The target is a DUF3562 domain-containing protein from Burkholderiales, possibly just one domain of it: MSDTYPMIALFEAQAEVLDAAGQRTSLDDAIVKLAAWMGLTQDQLSDDDMAILAEVGAIMYRDGLARRMGGWAK

The starting binder is an antibody Fv: VH: QVQLVQSGAEVKKPGASVKVSCKASGYPFLVGSMHWVRQAPGQGLEWMGRIFPAMGFAKYAPRLQDRVTMTRDTSTSTVYMELSSLRSEDTAVYYCARLDPDYRGLAYWGQGTTVTVSS VL: DVVMTQSPLSLPVTLGQPASISCKSSQSLLNKRGKNKLNWFQQRPGQSPRRLIYEGSNRDSGVPDRFSGSGSGTDFTLKISRVEAEDVGVYYCMQGVGNLITFGQGTRLEIK

Predicted structure:
């Protein structure tokens, strides 16, 4: 995966930085950060950019919703 | 079925404003963008701008930026284009058009709204 | 602004013969994912534009297979293998690679 997508190695390194700083962050923090950034920069984003970022946001949102809702069905 | 249904023809005097509506159905309204394209009689297509309905943020063609405003009403799944300080050269058919769900181009078009600006 | 230039602007064609329309852009239309953000539209008299081709070469649903698109980057071609009477109209190319959309000037196809 990281040899196909070198940016994954960046994500791994950045996660180590977060851990070293003692940051306890969650998927909801990522959703909010992405949504806020998309709102601030939307005049510079192409339709292609928006499509990719909205899909990433939707995947994160569905996963977060499943965690909040799915545990009660066990 | 994706449908884009526009408001009816308008006749205006120079210096007035016009507001054209485009009601969307058959797809998630908040997904993607809605575009406005106009066509003067006997002329080609001119892109006017687009709005992202989820946020209400619009981007306009530079030539029209100071006269055009695009808005939406999420409760009625409707997008609006308002053009102010009308001139005779604004006489045109105004289309709304939507990207297909995969963001590949303007797949769906409204029927067009004729706006005539005459003294 | 990306400038889109079509040629010819007027295209008289004999029924059953091929037609070819060129579209050139002032900048590459390849997006970050290597897709050509070039569409072709047909506008019949009195009608809204209809998309024929997306991403340079993909035929839209319901479009006859006599229509084909080719090219990449800055040079694109729409071909009609055998022109039929219903093909009369104006053809536009459109780019959507950046923040702004621009159209070619249009090519009027007529039966001679």
């Amino acid at each position: 995966m990281s040899d196909t997508y070198p940016m994954i190695a960046l994500f791994e390194a950045q996660a180590e930085v977060l851990d070293a700083a003692g940051q306890r962050t969650s998927l909801d923090d990522a959703i909010v950060k992405l949504a806020a950034w998309m709102g601030l920069t939307q005049d510079q984003l192409s339709d292609d950019d928006m499509a990719i970022l909205a899909e990433v946001g939707a995947i994160m949102y569905r996963d977060g919703l499943a965690r909040r809702m799915g545990g009660w069905a066990k | 079925q994706v449908q884009l249904v526009q408001s009816g023809a308008e006749v205006k005097k120079p210096g007035a404003s016009v507001k054209v509506s485009c009601k969307a159905s058959g797809y998630p309204f908040l997904v993607g963008s809605m575009h406005w394209v106009r066509q003067a009689p006997g002329q080609g297509l001119e892109w006017m701008g687009r709005i992202f309905p989820a946020m209400g943020f619009a981007k306009y063609a530079p030539r029209l930026q100071d006269r055009v405003t695009m808005t939406r009403d999420t409760s009625t799944s409707t997008v609006y284009m308002e053009l102010s300080s009308l001139r005779s050269e604004d006489t045109a058919v105004y289309y709304c058009a939507r990207l297909d769900p995969d963001y590949r181009g303007l797949a769906y078009w409204g029927q067009g709204t004729t706006v005539t600006v005459s003294s | 602004d990306v400038v889109m230039t079509q040629s010819p602007l007027s295209l008289p064609v004999t029924l059953g013969q091929p037609a070819s329309i060129s579209c050139k852009s002032s900048q590459s239309l390849l997006n970050k994912r290597g897709k050509n953000k070039l569409n072709w539209f047909q506008q019949r008299p009195g009608q809204s534009p209809r998309r024929l081709i997306y991403e340079g070469s993909n035929r839209d649903s319901g479009v006859p297979d006599r229509f084909s698109g080719s090219g990449s980057g800055t040079d694109f071609t729409l071909k009609i293998s055998r022109v039929e009477a219903e093909d009369v109209g104006v053809y536009y190319c459109m780019q959507g690679v950046g923040n702004l959309i621009t159209f070619g000037q249009g090519t009027r196809l007529e039966i001679k």

Binder residues carry HC for the heavy chain or LC for the light chain, and target residues carry no prefix. Numbering runs sequentially along each chain and follows no antibody scheme. All structures and binding outcomes here are computational estimates, and none has been measured.

The site consists of helical target residues between M38 and A54, with a short loop at L45 and S46 followed by the acidic run D47, D48 and D49. At the start, HC S33 hydrogen-bonds to D47 and HC L99 rests against it. LC N31 and LC K37 engage D48, while LC K32 forms a salt bridge with D49. HC F52, HC F57 and HC Y103 lie against M50, Q42 and A51, respectively. Each candidate is made from the best design so far, the incumbent, and compared with it.

Does HC F57L together with LC N99Q sacrifice binding strength?

Result: No, predicted strength is about the same. In CDR-H2, leucine keeps the phenylalanine's contact with Q42 and adds D43. In CDR-L3, where asparagine only grazes the target, the longer glutamine hydrogen-bonds to the backbone of D43 and L45 and lies along Q44 to S46. The extra contacts bring no clear benefit, and neither change is kept.

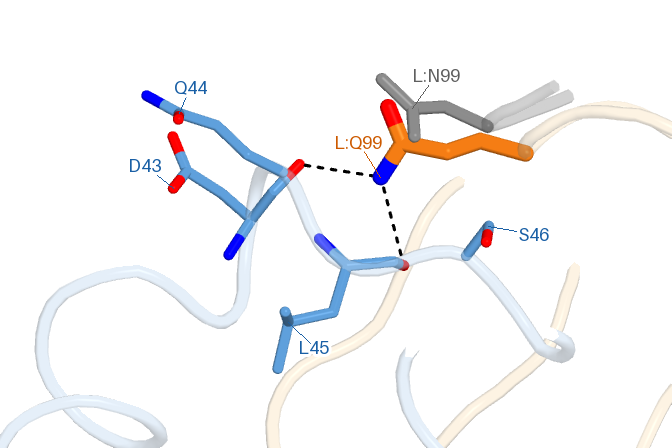
LC N99Q is shown with target D43, Q44, L45 and S46, the old side chain in gray, the new in orange and the target residues in blue. Each close-up shows one of several predicted models, with close polar atoms joined by dashes; the text follows the consensus of the predictions, so the two can differ.

Is the LC I101Y variant worth synthesizing if the goal is tighter binding?

Result: Yes, likely so, as it is predicted to bind better. The CDR-L3 isoleucine has no lasting contact with the target, whereas tyrosine hydrogen-bonds to D47. Its longer reach and its hydroxyl, a good donor to a carboxylate, probably explain the gain. This candidate becomes the incumbent.

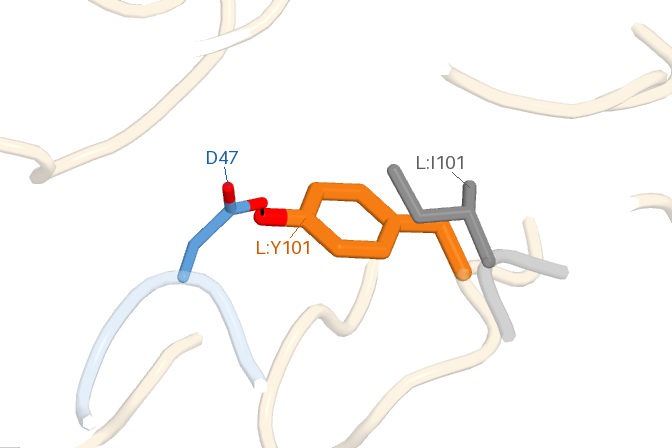
LC I101Y is shown with target D47.

Could you say whether the binder attaches better after HC R50V?

Result: No, it is predicted to attach less well. The CDR-H2 arginine hydrogen-bonds to the backbone of L45, and the short, nonpolar valine offers no replacement, which is the likely cost. Elsewhere, packing against D48 passes from LC N31 to LC R33. The arginine stays.

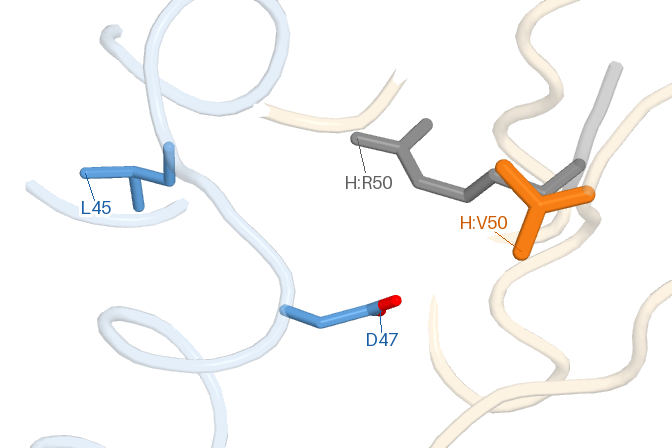
HC R50V is shown with target L45 and D47.

In short, what is the expected effect of HC F57S?

Result: It is expected to enhance binding. Phenylalanine touches Q42 and D43, while serine touches only Q42, but other contacts appear: HC F52 meets D47, HC K59 hydrogen-bonds to the D43 backbone, and LC N99 meets S46. Removing the bulky ring may let neighbouring residues settle closer. The serine joins LC Y101 in the incumbent.

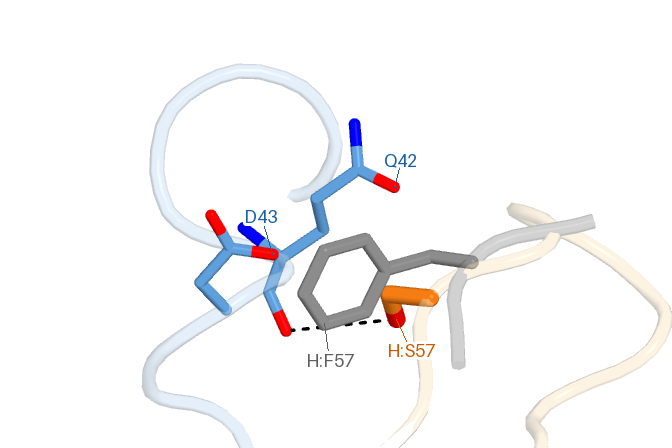
HC F57S is shown with target Q42 and D43.

How would you characterise the effect of HC M55K?

Result: Strongly unfavourable, with a large fall in predicted binding. The CDR-H2 methionine nestles against Q42, L45 and M50, and lysine trades this for a hydrogen bond to the G39 backbone. The contacts that arrived with HC S57 also vanish. A charged tip probably suits this largely hydrophobic patch poorly, and methionine is retained.

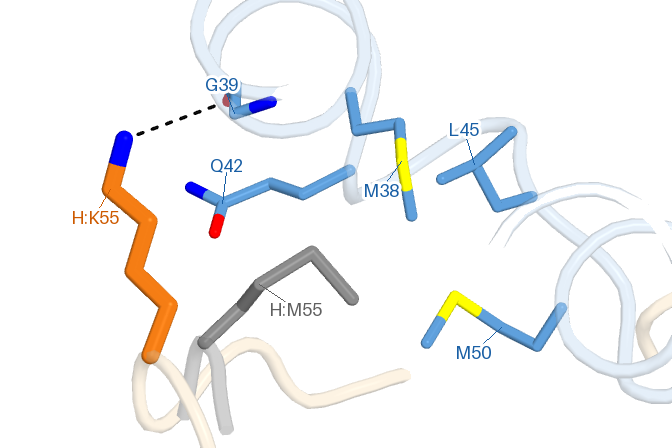
HC M55K is shown with target M38, G39, Q42, L45 and M50.

Does HC F52Y sacrifice binding strength?

Result: Yes, predicted strength drops. The CDR-H2 phenylalanine spans L45, S46, D47 and M50, but tyrosine keeps only M50. Although LC Y101 gains packing against D47, HC S33 and HC R50 lose their hydrogen bonds and HC M55 leaves M50. There seems to be little room for the added hydroxyl, and the incumbent stands.

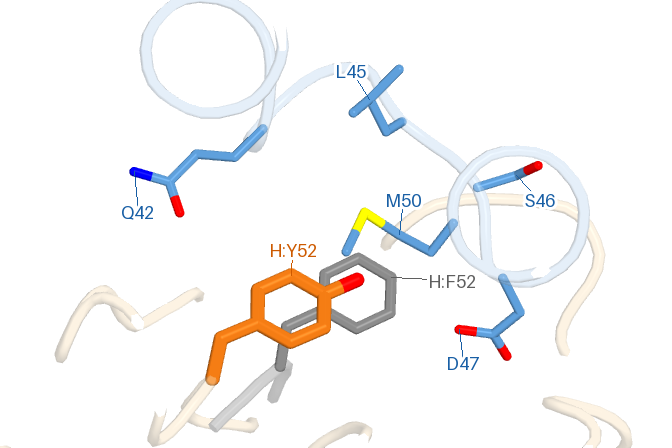
HC F52Y is shown with target Q42, L45, S46, D47 and M50.

Is a variant with LC N31H and LC G98H worth making for tighter binding?

Result: No, it is predicted to bind worse. In CDR-L1, histidine preserves the asparagine's hydrogen bond and packing with D48. In CDR-L3, glycine brushes S46, while histidine finds no stable partner. HC K59 also loses the D43 backbone, and HC Y103 loses M50. Either change could be responsible, and both are dropped.

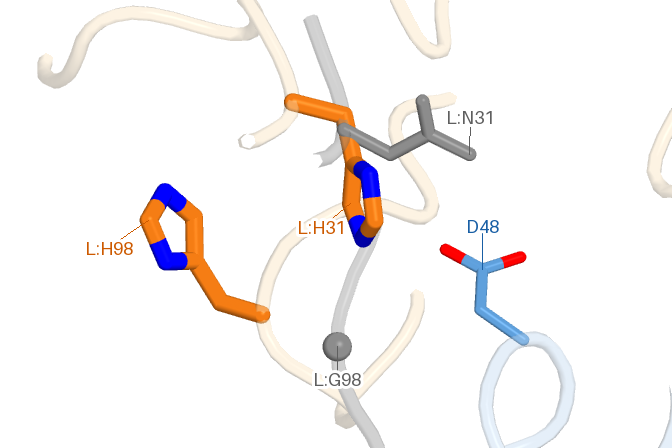
LC N31H and LC G98H are shown with target D48.

Would you say the binder attaches better after LC G98S alone?

Result: No, modelled attachment is weaker. Serine gives up the glycine's faint touch on S46, which hardly explains the loss. The loop may need glycine's small size or backbone freedom, an idea that also fits the histidine candidate. Glycine remains.

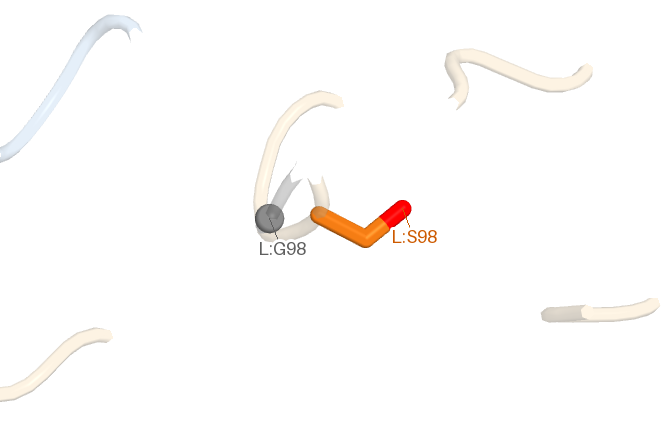
LC G98S is shown with no target residue near enough to draw.

Briefly, what effect on binding is expected from HC S57P?

Result: Essentially none is expected. Proline sits against Q42 just as serine does. HC R50 switches its hydrogen bonding from L45 to Q42, HC F52 exchanges D47 for Q42, and HC S33 releases D47. These trades appear to balance, so serine stays in the incumbent.

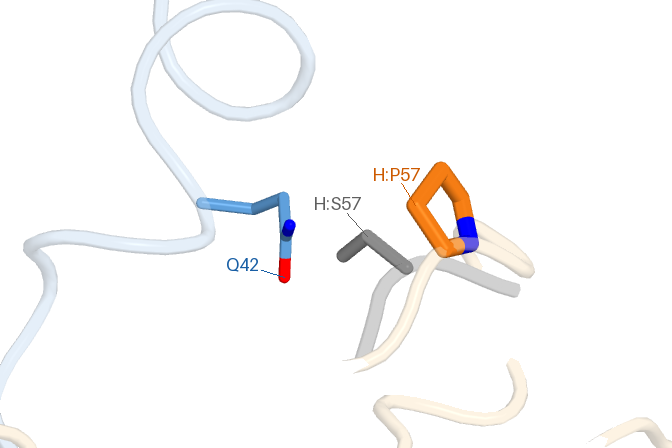
HC S57P is shown with target Q42, the old binder overlaid on the new pose.

How would you characterise the effect of HC R50E?

Result: Unfavourable, as computed binding suffers. The arginine's bond to the L45 backbone gives way to a negative charge near D47. HC K59 picks up that backbone, but HC S33 loses D47, and HC F52 moves from L45 and D47 to Q42. Repulsion may contribute, though the valine result suggests that losing arginine is costly in itself. The change is discarded.

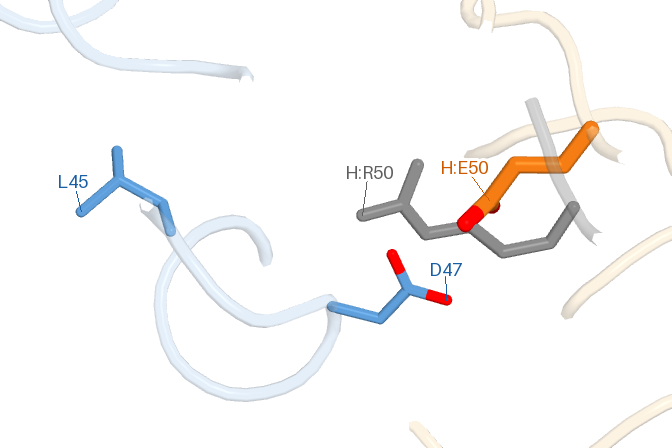
HC R50E is shown with target L45 and D47.

Does combining HC H35R with HC Y103V sacrifice binding strength?

Result: Yes, the pair is predicted to weaken binding. In CDR-H1, arginine turns the histidine's marginal contact with D47 into a salt bridge. In CDR-H3, valine loses the tyrosine's packing against M50 and A51. LC K32 gains a bridge to D49, but light-chain packing against S46, D48 and I52 is lost. The new charge pairs apparently cannot compensate, and neither change is kept.

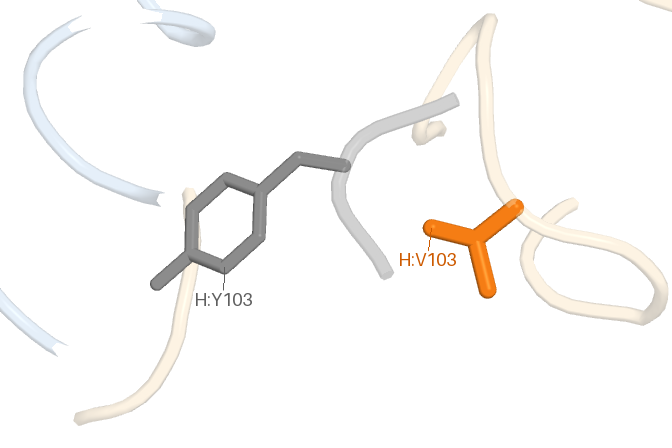
HC Y103V is shown with the old binder overlaid on the new pose and no target residue near enough to draw.

Is a variant with HC L99K and LC N31H worth synthesizing for tighter binding?

Result: No, it is expected to bind worse. The CDR-H3 lysine keeps the leucine's contact with D47 and adds salt bridges to D47 and D48, while the histidine retains the hydrogen bond to D48 without the packing. HC S57 gains a bond to D43, but HC Y103 comes away from M50 and A51. Lost packing and the cost of stripping water from a charge may outweigh the bridges, though neither change is isolated. The incumbent holds.

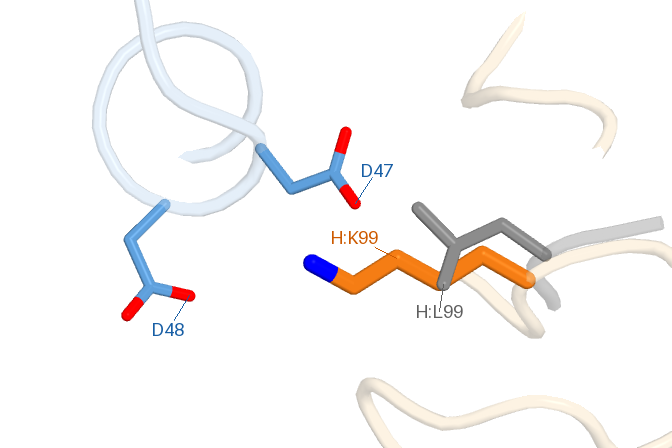
HC L99K is shown with target D47 and D48.

Could you say whether the binder attaches better with HC S57D and HC L99D?

Result: No, it is predicted to attach far less well. The serine and leucine rest against Q42 and D47, respectively, but the new candidate cannot be placed reliably enough to describe its contacts. Repulsion between the added carboxylates and an acidic site is a plausible cause. Both changes are rejected.

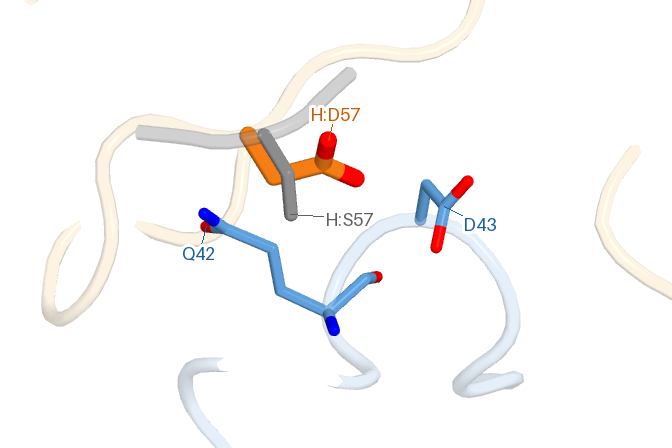
HC S57D is shown with target Q42 and D43.

What is the expected effect of HC S33H with HC Y103H?

Result: Binding is expected to stay about the same. In CDR-H1, histidine leans on D47 in place of the serine's hydrogen bond, while the CDR-H3 histidine loses the tyrosine's hold on M50 and A51. The binder shifts: HC R50 leaves the L45 backbone for a salt bridge with D47, LC K32 engages D49, and HC F52 loses L45 and D47. Gains seem to offset losses, and the incumbent is unchanged.

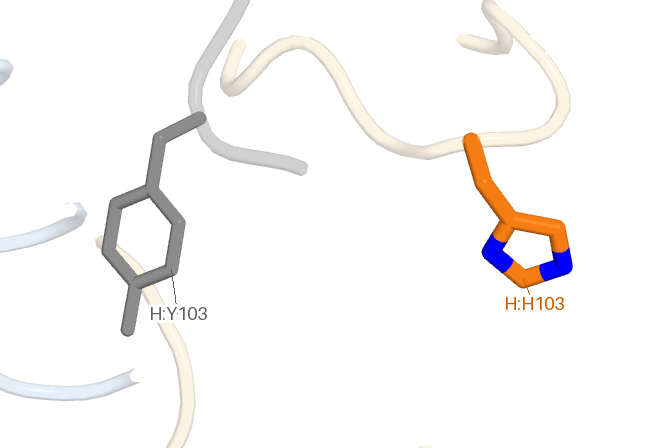
HC Y103H is shown with the old binder overlaid on the new pose and no target residue near enough to draw.

How would you characterise the effect of LC K32Y with LC N99T?

Result: Favourable, as predicted binding improves. In the incumbent, the CDR-L1 lysine has no persistent partner. Tyrosine hydrogen-bonds to the side chain and backbone of D49 and lies against D49 and I52. Threonine touches Q44 and L45 where asparagine touches S46. HC R50 and HC F52 turn from L45 to Q42, HC K59 settles against D43, and HC S33 releases D47. Tyrosine's mix of polar and nonpolar contacts looks well suited here, but the credit belongs to the pair, and both are carried forward.

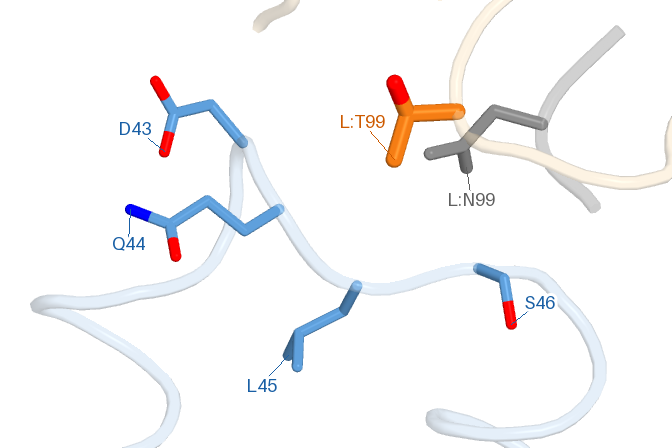
LC N99T is shown with target D43, Q44, L45 and S46.

Does LC Y101R sacrifice binding strength?

Result: No, computed strength is preserved. Arginine replaces the tyrosine's hydrogen bond and packing at D47 with a salt bridge. Either long, hydrogen-donating side chain appears to serve, and with no clear gain, tyrosine stays.

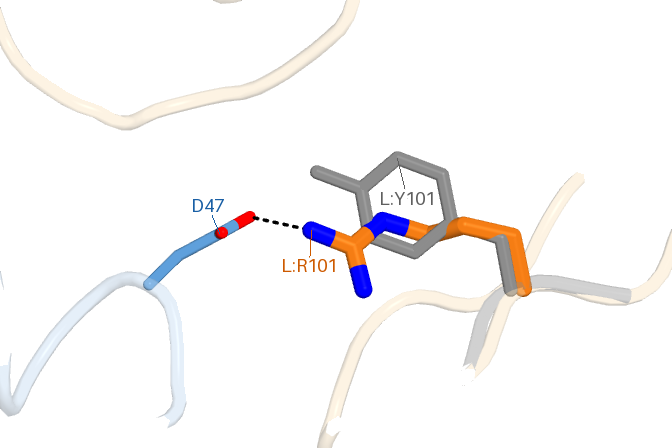
LC Y101R is shown with target D47.

The best design overall carries HC F57S, LC K32Y, LC N99T and LC I101Y: VH: QVQLVQSGAEVKKPGASVKVSCKASGYPFLVGSMHWVRQAPGQGLEWMGRIFPAMGSAKYAPRLQDRVTMTRDTSTSTVYMELSSLRSEDTAVYYCARLDPDYRGLAYWGQGTTVTVSS VL: DVVMTQSPLSLPVTLGQPASISCKSSQSLLNYRGKNKLNWFQQRPGQSPRRLIYEGSNRDSGVPDRFSGSGSGTDFTLKISRVEAEDVGVYYCMQGVGTLYTFGQGTRLEIK

It is predicted to bind far better than the start, although confidence in its modelled interface is only moderate.

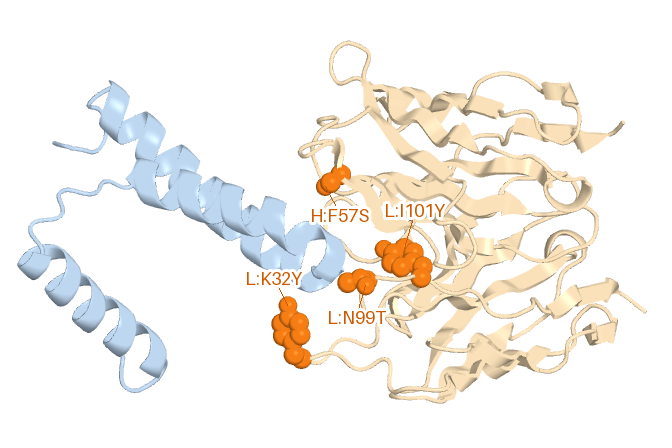
The whole final complex is shown with the target in pale blue, the binder in pale orange and the side chains that differ from the start as orange spheres.

Around the target's acidic run, the predictions favor hydrogen-bond donors supported by packing. D47 is served by tyrosine or arginine at LC 101, alongside HC L99 and HC Y103, whose ring also covers M50 and A51. D48 takes a hydrogen bond from LC N31 and salt bridges from LC R33, LC K35 and LC K37. Tyrosine at LC 32, against D49 and I52, is favored in combination with threonine at LC 99, against Q44 and L45.

Around Q42, D43 and M50, the predictions favor arginine at HC 50, nonpolar phenylalanine and methionine at HC 52 and HC 55, and a compact, uncharged residue such as serine or proline at HC 57, with HC K59 bonding to the D43 backbone. They argue against acidic residues facing the site, lysine at HC 55, an added hydroxyl at HC 52 and replacement of LC G98. Even on this acidic surface, extra salt bridges bring no predicted gain in the candidates that give up packing along the way.